Q: The target is the small subunit of a bacterial carbon-monoxide dehydrogenase: MEISMIVNGEKRTVRAAPHQRLLDVLRQDLGLTGTKEGCGKGECGACTVIMNGKPVASCLVLAPQAEGAEIETVENLTADDGTLHPLQESFIEKGAVQCGFCIPGILMTAKNLLKTDDNPGREQIRRALAGNICRCTGYQKIIDAVEAAADKIKRGEADL

The starting minibinder is: PSFAELGEYFYDKYIKNKKFIYYSEEDDSEEGYEYAYNLVRAIRRYFLGEEDEEDYEFLLKLAQ

Predicted starting complex, target first:
Amino acid sequence: MEISMIVNGEKRTVRAAPHQRLLDVLRQDLGLTGTKEGCGKGECGACTVIMNGKPVASCLVLAPQAEGAEIETVENLTADDGTLHPLQESFIEKGAVQCGFCIPGILMTAKNLLKTDDNPGREQIRRALAGNICRCTGYQKIIDAVEAAADKIKRGEADL
Amino acid sequence: PSFAELGEYFYDKYIKNKKFIYYSEEDDSEEGYEYAYNLVRAIRRYFLGEEDEEDYEFLLKLAQ
Repeated sequence: MEISMIVNGEKRTVRAAPHQRLLDVLRQDLGLTGTKEGCGKGECGACTVIMNGKPVASCLVLAPQAEGAEIETVENLTADDGTLHPLQESFIEKGAVQCGFCIPGILMTAKNLLKTDDNPGREQIRRALAGNICRCTGYQKIIDAVEAAADKIKRGEADL
Repeated sequence: PSFAELGEYFYDKYIKNKKFIYYSEEDDSEEGYEYAYNLVRAIRRYFLGEEDEEDYEFLLKLAQ
């Protein structure tokens, strides 16, 4: 069946099986391999993307459910001119990236958090990331990075 | 009801109609990620012809 979406601001049409996961469409049909599969069960959050303004586990979304949806993946964080998103900058500056497998999903969750709260507390950040399991860090550096990104955006140094 | 009947019913009800979408941070979801996974797994196995008693029991219980 044909599925039409707006992916990272561009209209994309793919032919998908009715049981095909959104994760598979993004990685295999669209070549957007920044979205990772961890558990495949919705538990770890590695596959998190933004769908219609909300974070979803793309491994638990079937292609028909994504018809007409607006999808944002980690590839959309970097501007067309190569300018890094404040979250990307802060993650680098705070050393919040280790193996990198969990980071794309965390970045999507964090971007969505900052869209709704421009000055989240550390506990609020921790709660928002509860669905994103990261075994390589203790979350401390990730929380620091999200705080720093929020500060950059609040001061007008970057856009969300 | 047969597995095929349950599979088709829930595919139409939840997947085709976009009624059940698990949002990672949706705090008012009573079904949680476990329910979402079980539903997605059962529907996918329906389309793949990989019948499983666990999938059948899940869909049957959900239909109640």

How does it sit?

A: All structures and binding outcomes here are computed, not measured. The binder's first helix rests Y11 and I15 against the target around P64. The following loop runs past target Q65 and along the strand holding K54, P55 and V56. The second helix lays Y33, Y37 and V40 across target K41 to E43, L60 and L62, then brings R44, F47 and L48 up to target H19. Each mutant is compared with the parent, the best design so far.

Q: What happens with I15M, Y33W and R44L together?

A: They are predicted to diminish binding sharply. In the parent, I15 touches target L62, P64 and Q65, Y33 covers target G42 and E43, and R44 hydrogen-bonds to the backbone of target H19. Leucine cannot make that bond, but the mutant has no reliable pose, so the blame cannot be assigned.

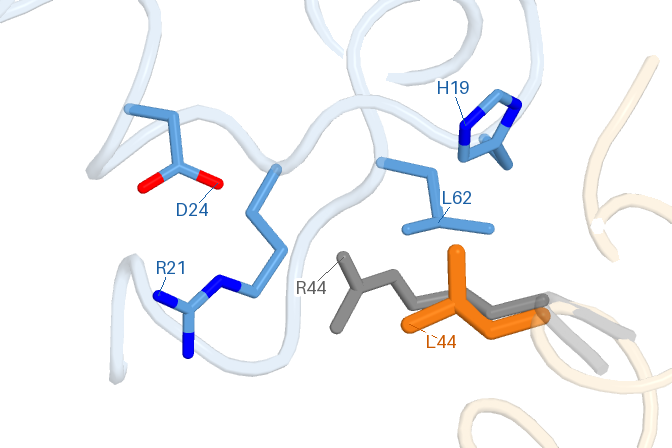
R44L near target H19, R21 and L62, with the mutant overlaid on the parent's pose, the old side chain gray, the new one orange and target residues blue. In every panel, a dashed line is a polar contact in that particular model; the text counts only contacts that most of the models share.

Q: And I15V alone?

A: Predicted binding hardly moves. Valine is a carbon shorter yet still reaches target L62, P64 and Q65, so either branched hydrophobic side chain seems to serve. The parent keeps I15.

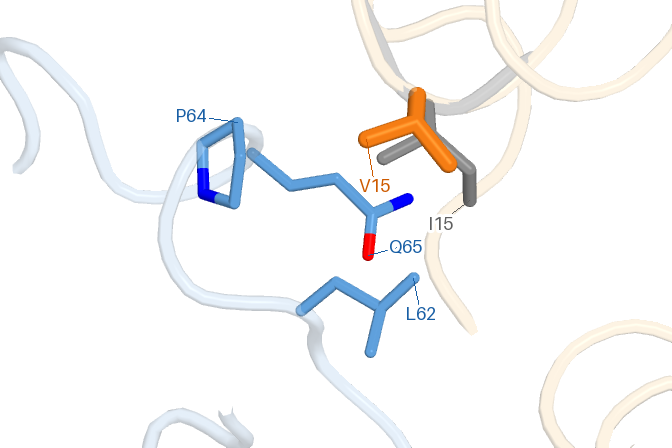
I15V beside target L62, P64 and Q65.

Q: How about Y11S, K18Q and S24Y?

A: The set leaves predicted binding about level and is not kept. Serine gives up Y11's contacts with target P18 and P64, and glutamine loses K18's hydrogen bond to the backbone of target E67. Meanwhile Y24, in the loop, spreads over target T48, P55, V56 and A57. Gains and losses may cancel.

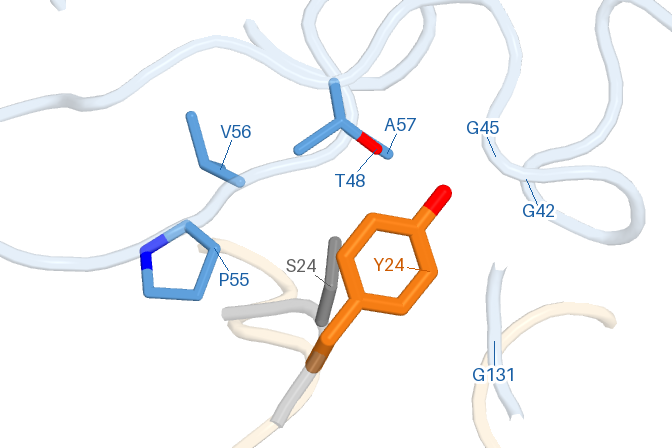
S24Y with target T48, P55, V56 and A57.

Q: What does D55S do?

A: It is predicted to boost binding, and this mutant becomes the parent. Position 55 lies in the binder's third helix, and neither side chain makes lasting contact with the target. Binder I43 now meets target L62, so a subtle repositioning is possible, but the contacts offer no firm explanation.

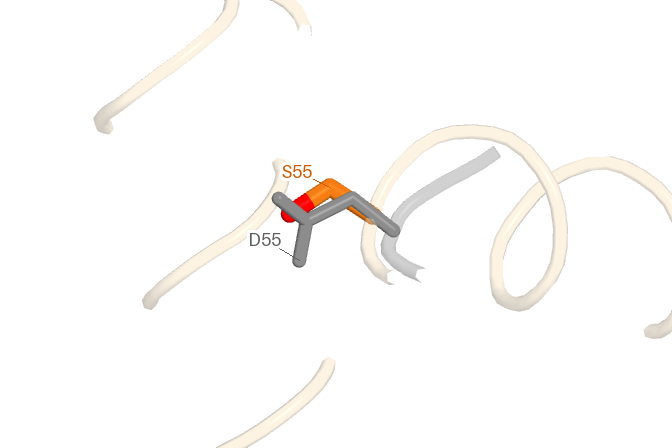
D55S, with no target residue near enough to draw.

Q: What about I21F?

A: This change is predicted to diminish binding. Both side chains lie against target M51 from the binder's loop. The flat, larger ring finds no new partner and may fit less well than branched isoleucine, which stays.

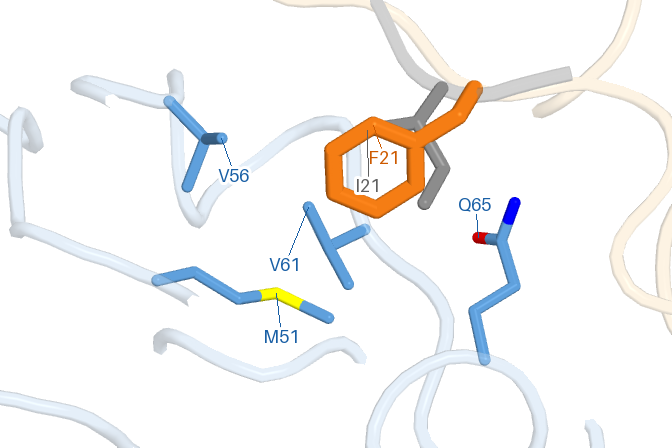
I21F near target M51, V56 and Q65.

Q: Suppose F20Y, S24T and Y37R come together?

A: Together they are predicted to diminish binding. Y20 keeps the backbone hydrogen bond to target Q65, and T24 hydrogen-bonds to the backbone of target P55. In the second helix, R37 forms a salt bridge with target E43 but loses the tyrosine's contact with target L60. The new polar bonds may not repay that lost nonpolar packing. None is carried forward.

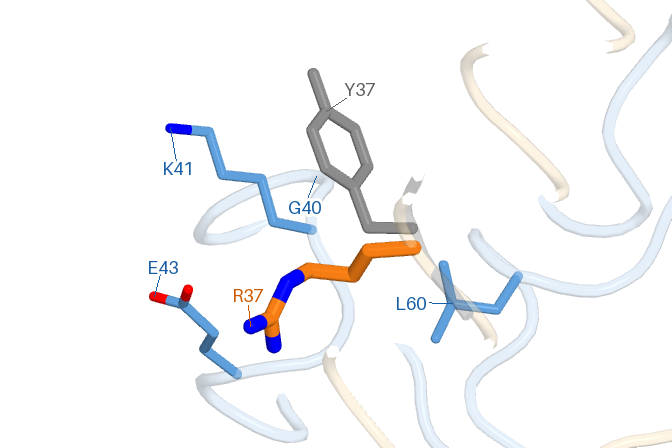
Y37R among target K41, E43 and L60.

Q: And Y14F, Y37H and L48I?

A: This mutant is predicted to diminish binding greatly. Position 14 still only grazes target Q65, and position 48 still touches target H19. The visible difference is that the smaller, more polar H37 keeps target K41 but lets go of L60. That echoes Y37R, though neither change is tested alone.

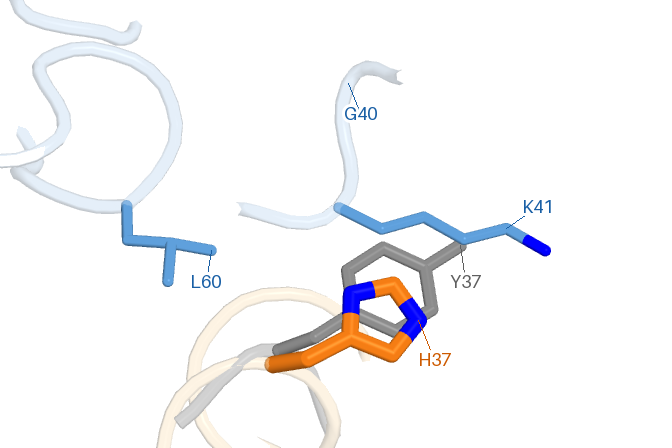
Y37H beside target K41 and L60.

Q: What comes of I43A?

A: On its own, it is predicted to diminish binding severely. Alanine in the second helix still touches target L62, but offers only a methyl group, and binder Y11 loses target P64. Isoleucine probably fills space at the interface and may also brace the binder's helices against each other.

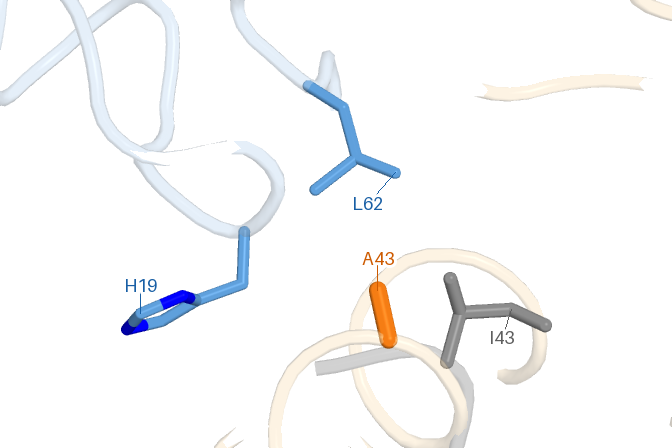
I43A with target H19 and L62.

Q: How do D12N, S24P and E50I fare?

A: They are predicted to boost binding, and all three enter the parent. Binder positions 12 and 50 have no consistent target contact before or after. S24 only skims target P55 in the outgoing parent, while P24 lightly meets P55, V56 and A57; binder F47 loses target H19. Proline may stiffen the loop usefully, and two negative charges disappear, but no single change can take the credit.

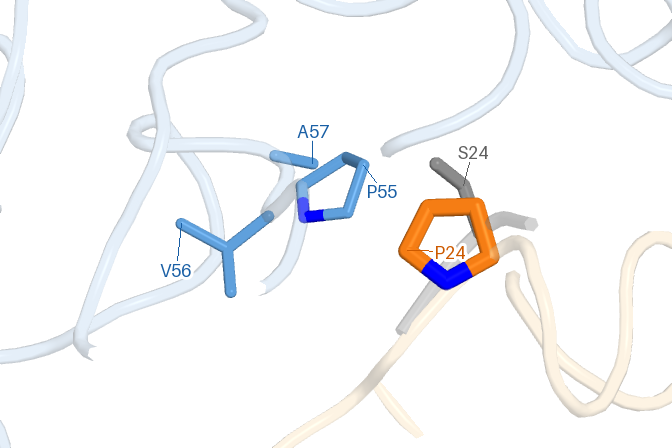
S24P alongside target P55, V56 and A57.

Q: What about R44T, F47S and L48V?

A: The three are predicted to diminish binding heavily, and no dependable pose emerges. In the parent, this end of the second helix covers target P18, H19, R21 and L62. Shortening all three side chains plausibly strips that cover along with R44's hydrogen bond. Removing the like-charge pairing of binder R44 and target R21 is not enough to compensate.

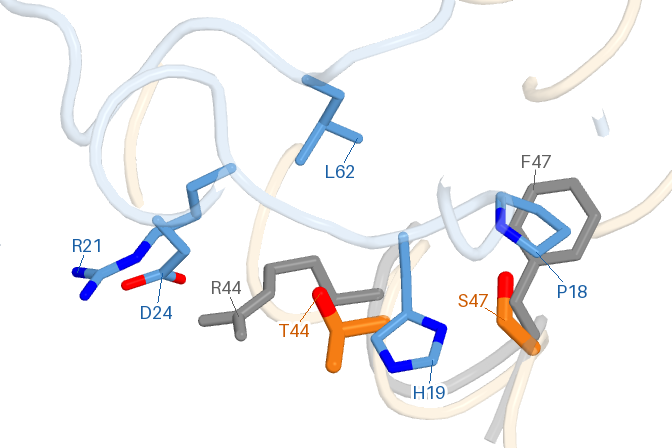
R44T and F47S near target P18, H19, R21 and L62.

Q: And P24W, Y37W and F47L?

A: These are predicted to diminish binding by a wide margin. W24 reaches target P55, V56, T109, A128 and G131, W37 keeps target K41 and L60, and L47 touches target P18 and H19. However, binder I43 loses target L62, and R44 no longer packs against target H19. The bulky tryptophans may nudge the second helix out of place.

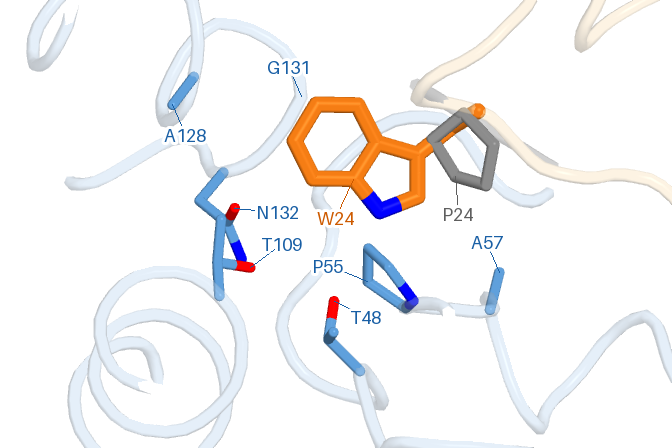
P24W with target P55, T109, A128 and G131.

Q: What does P24E do by itself?

A: It is predicted to diminish binding steeply. Glutamate makes more contact than proline, hydrogen-bonding to target T48, pressing against V56 and A57, and pairing its backbone with that of P55. The likely cost is tucking a charge into a largely nonpolar spot with no salt bridge, perhaps along with a looser loop. Size alone seems insufficient, since an earlier mutant tolerates tyrosine here.

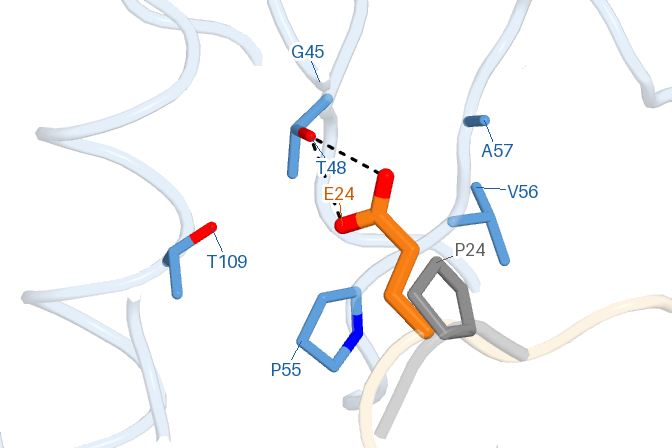
P24E among target T48, P55, V56 and A57.

Q: How about I21L, Y33N and A36M?

A: The combination is predicted to diminish binding drastically, with no trustworthy pose. Asparagine removes the ring lying on target G42 and E43, methionine adds bulk where A36 just brushes target L60, and leucine reshapes the side chain facing target M51. Any of these could be responsible.

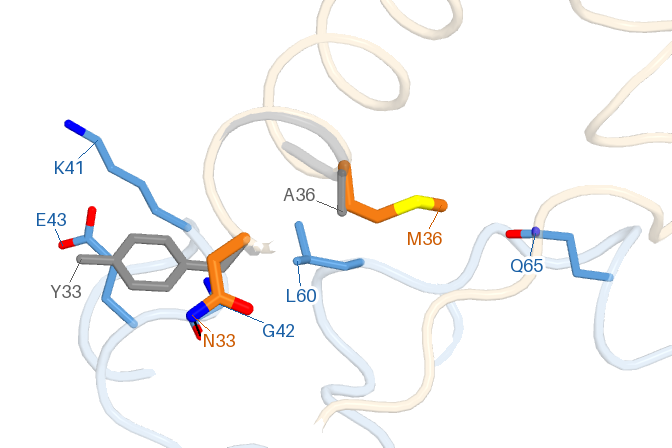
Y33N and A36M near target G42, E43 and L60.

Q: What follows from F10T, D28Y and F47L?

A: This set is predicted to boost binding and becomes the parent. In the binder's loop, D28 scarcely reaches target A130, whereas Y28 lies against target E43, A130 and G131 and hydrogen-bonds to the E43 backbone. A ring suits the exposed backbone there, and an acid near target E43 is removed. L47 adds target H19 to its P18 contact, while position 10 stays off the interface. Y28 is the likeliest contributor, though it is not isolated.

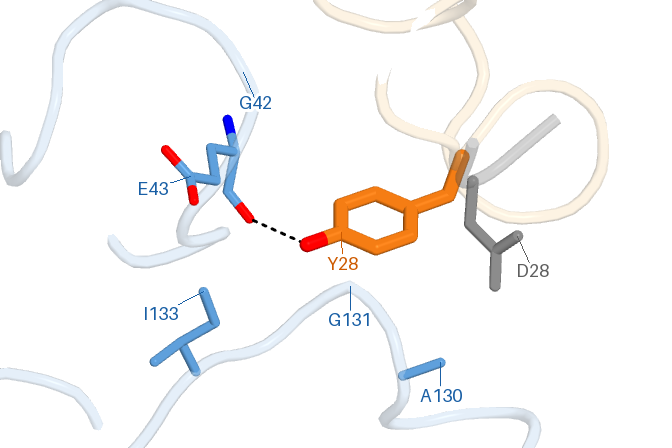
D28Y beside target E43, A130 and G131.

Q: And T10F, F20L and Y28G?

A: They are predicted to diminish binding, so the parent stands. Glycine loses all of Y28's contacts, and F10 makes none. The loop also shifts: L20 takes over target M51 from binder I21, and binder K19 takes over the backbone bond to target Q65. Both the missing ring and this shift could matter.

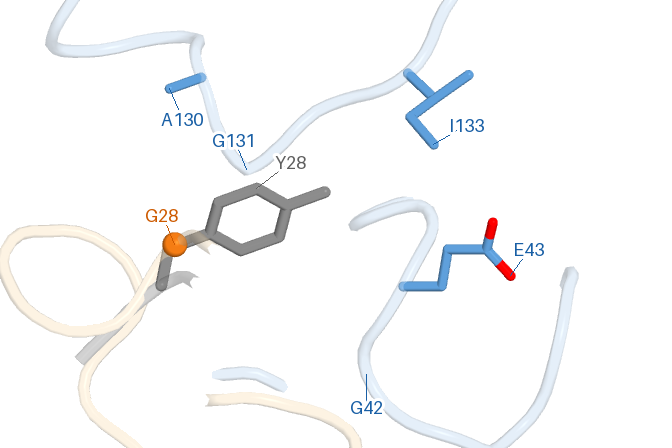
Y28G with target E43, A130 and G131.

Q: What does the reversal L47F do?

A: It makes no real difference to predicted binding. Phenylalanine keeps target P18 and drops H19, so either hydrophobic residue seems adequate. This suggests that F47L contributes little to the earlier gain, though L47 remains in the parent.

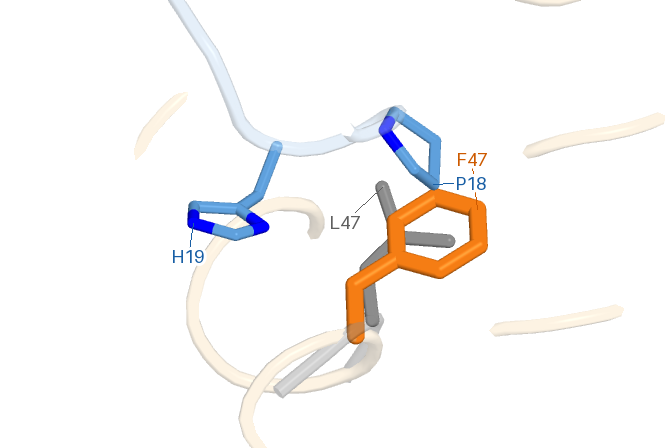
L47F next to target P18 and H19.

Q: What about Y11F, Y28F and L48R?

A: Predicted binding holds roughly steady, and the parent is retained. F11 still touches target P64, and R48 still touches target H19. F28 loses the hydrogen bond but stays against target E43, A130 and G131, which suggests that the ring matters more than its hydroxyl.

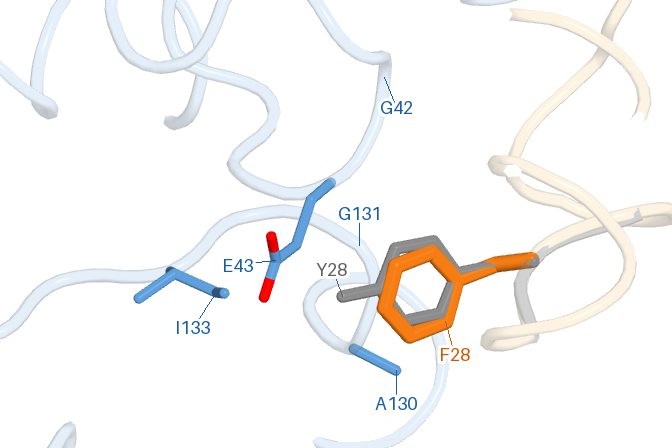
Y28F against target E43, A130 and G131.

Q: And Y22L, Y33D and V40E?

A: They are predicted to diminish binding dramatically, and the binder adopts a different pose. In the parent, Y22 hydrogen-bonds to the backbone of target G42 and packs against A57 and L60. L22 instead lands at target V97 and Q98, while D33 and E40 lose their hold on the target. Acids probably suit neither the neighborhood of target E43 nor the nonpolar L60 and L62.

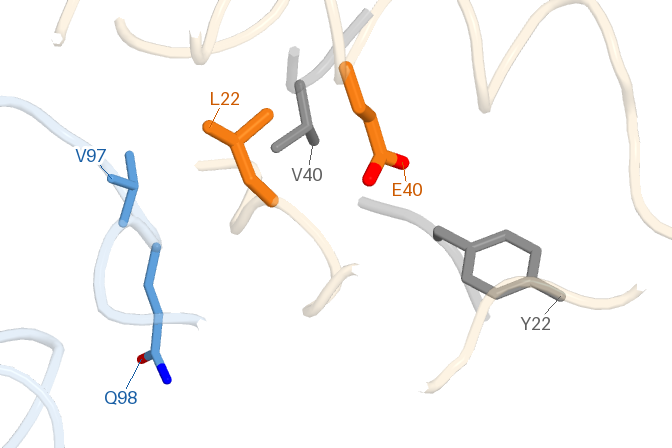
Y22L and V40E with target V97 and Q98, the parent overlaid on the mutant's pose.

Q: Which design comes out best overall?

A: The one carrying F10T, D12N, S24P, D28Y, F47L, E50I and D55S: PSFAELGEYTYNKYIKNKKFIYYPEEDYSEEGYEYAYNLVRAIRRYLLGIEDEESYEFLLKLAQ

Together these changes are predicted to boost binding greatly over the start, and the modelled interface is confident.

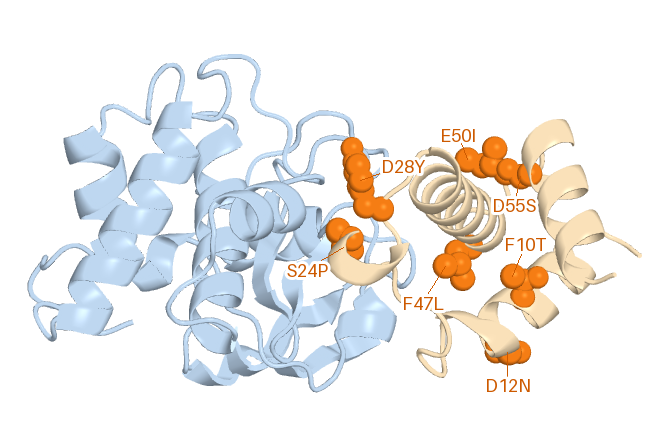
The final complex, with the target pale blue, the binder pale orange and the side chains that differ from the start as orange spheres.

Q: So what does this target want from a binder?

A: The predictions favor nonpolar cover for target L60 and L62, supplied by binder Y22, Y37, V40 and I43, with isoleucine or valine at 15. They favor rings at binder 28 and 33, around target G42, E43, A130 and G131. The loop does well with isoleucine at 21 against target M51 and proline at 24 by target V56. Near target P18 and H19, the best design keeps R44 and its hydrogen bond, with leucine or phenylalanine serving at 47. Every improving mutant also sheds an acidic residue, although why that might help is unclear.

The clearest things to avoid are alanine at binder 43, glutamate at 24 and phenylalanine at 21. Mutants with several changes also argue against losing the ring at 33, placing an acid at 40, giving up the reach of 37 to target L60, or shortening 44, 47 and 48 together. Extra hydrogen bonds or contacts do not by themselves improve predicted binding.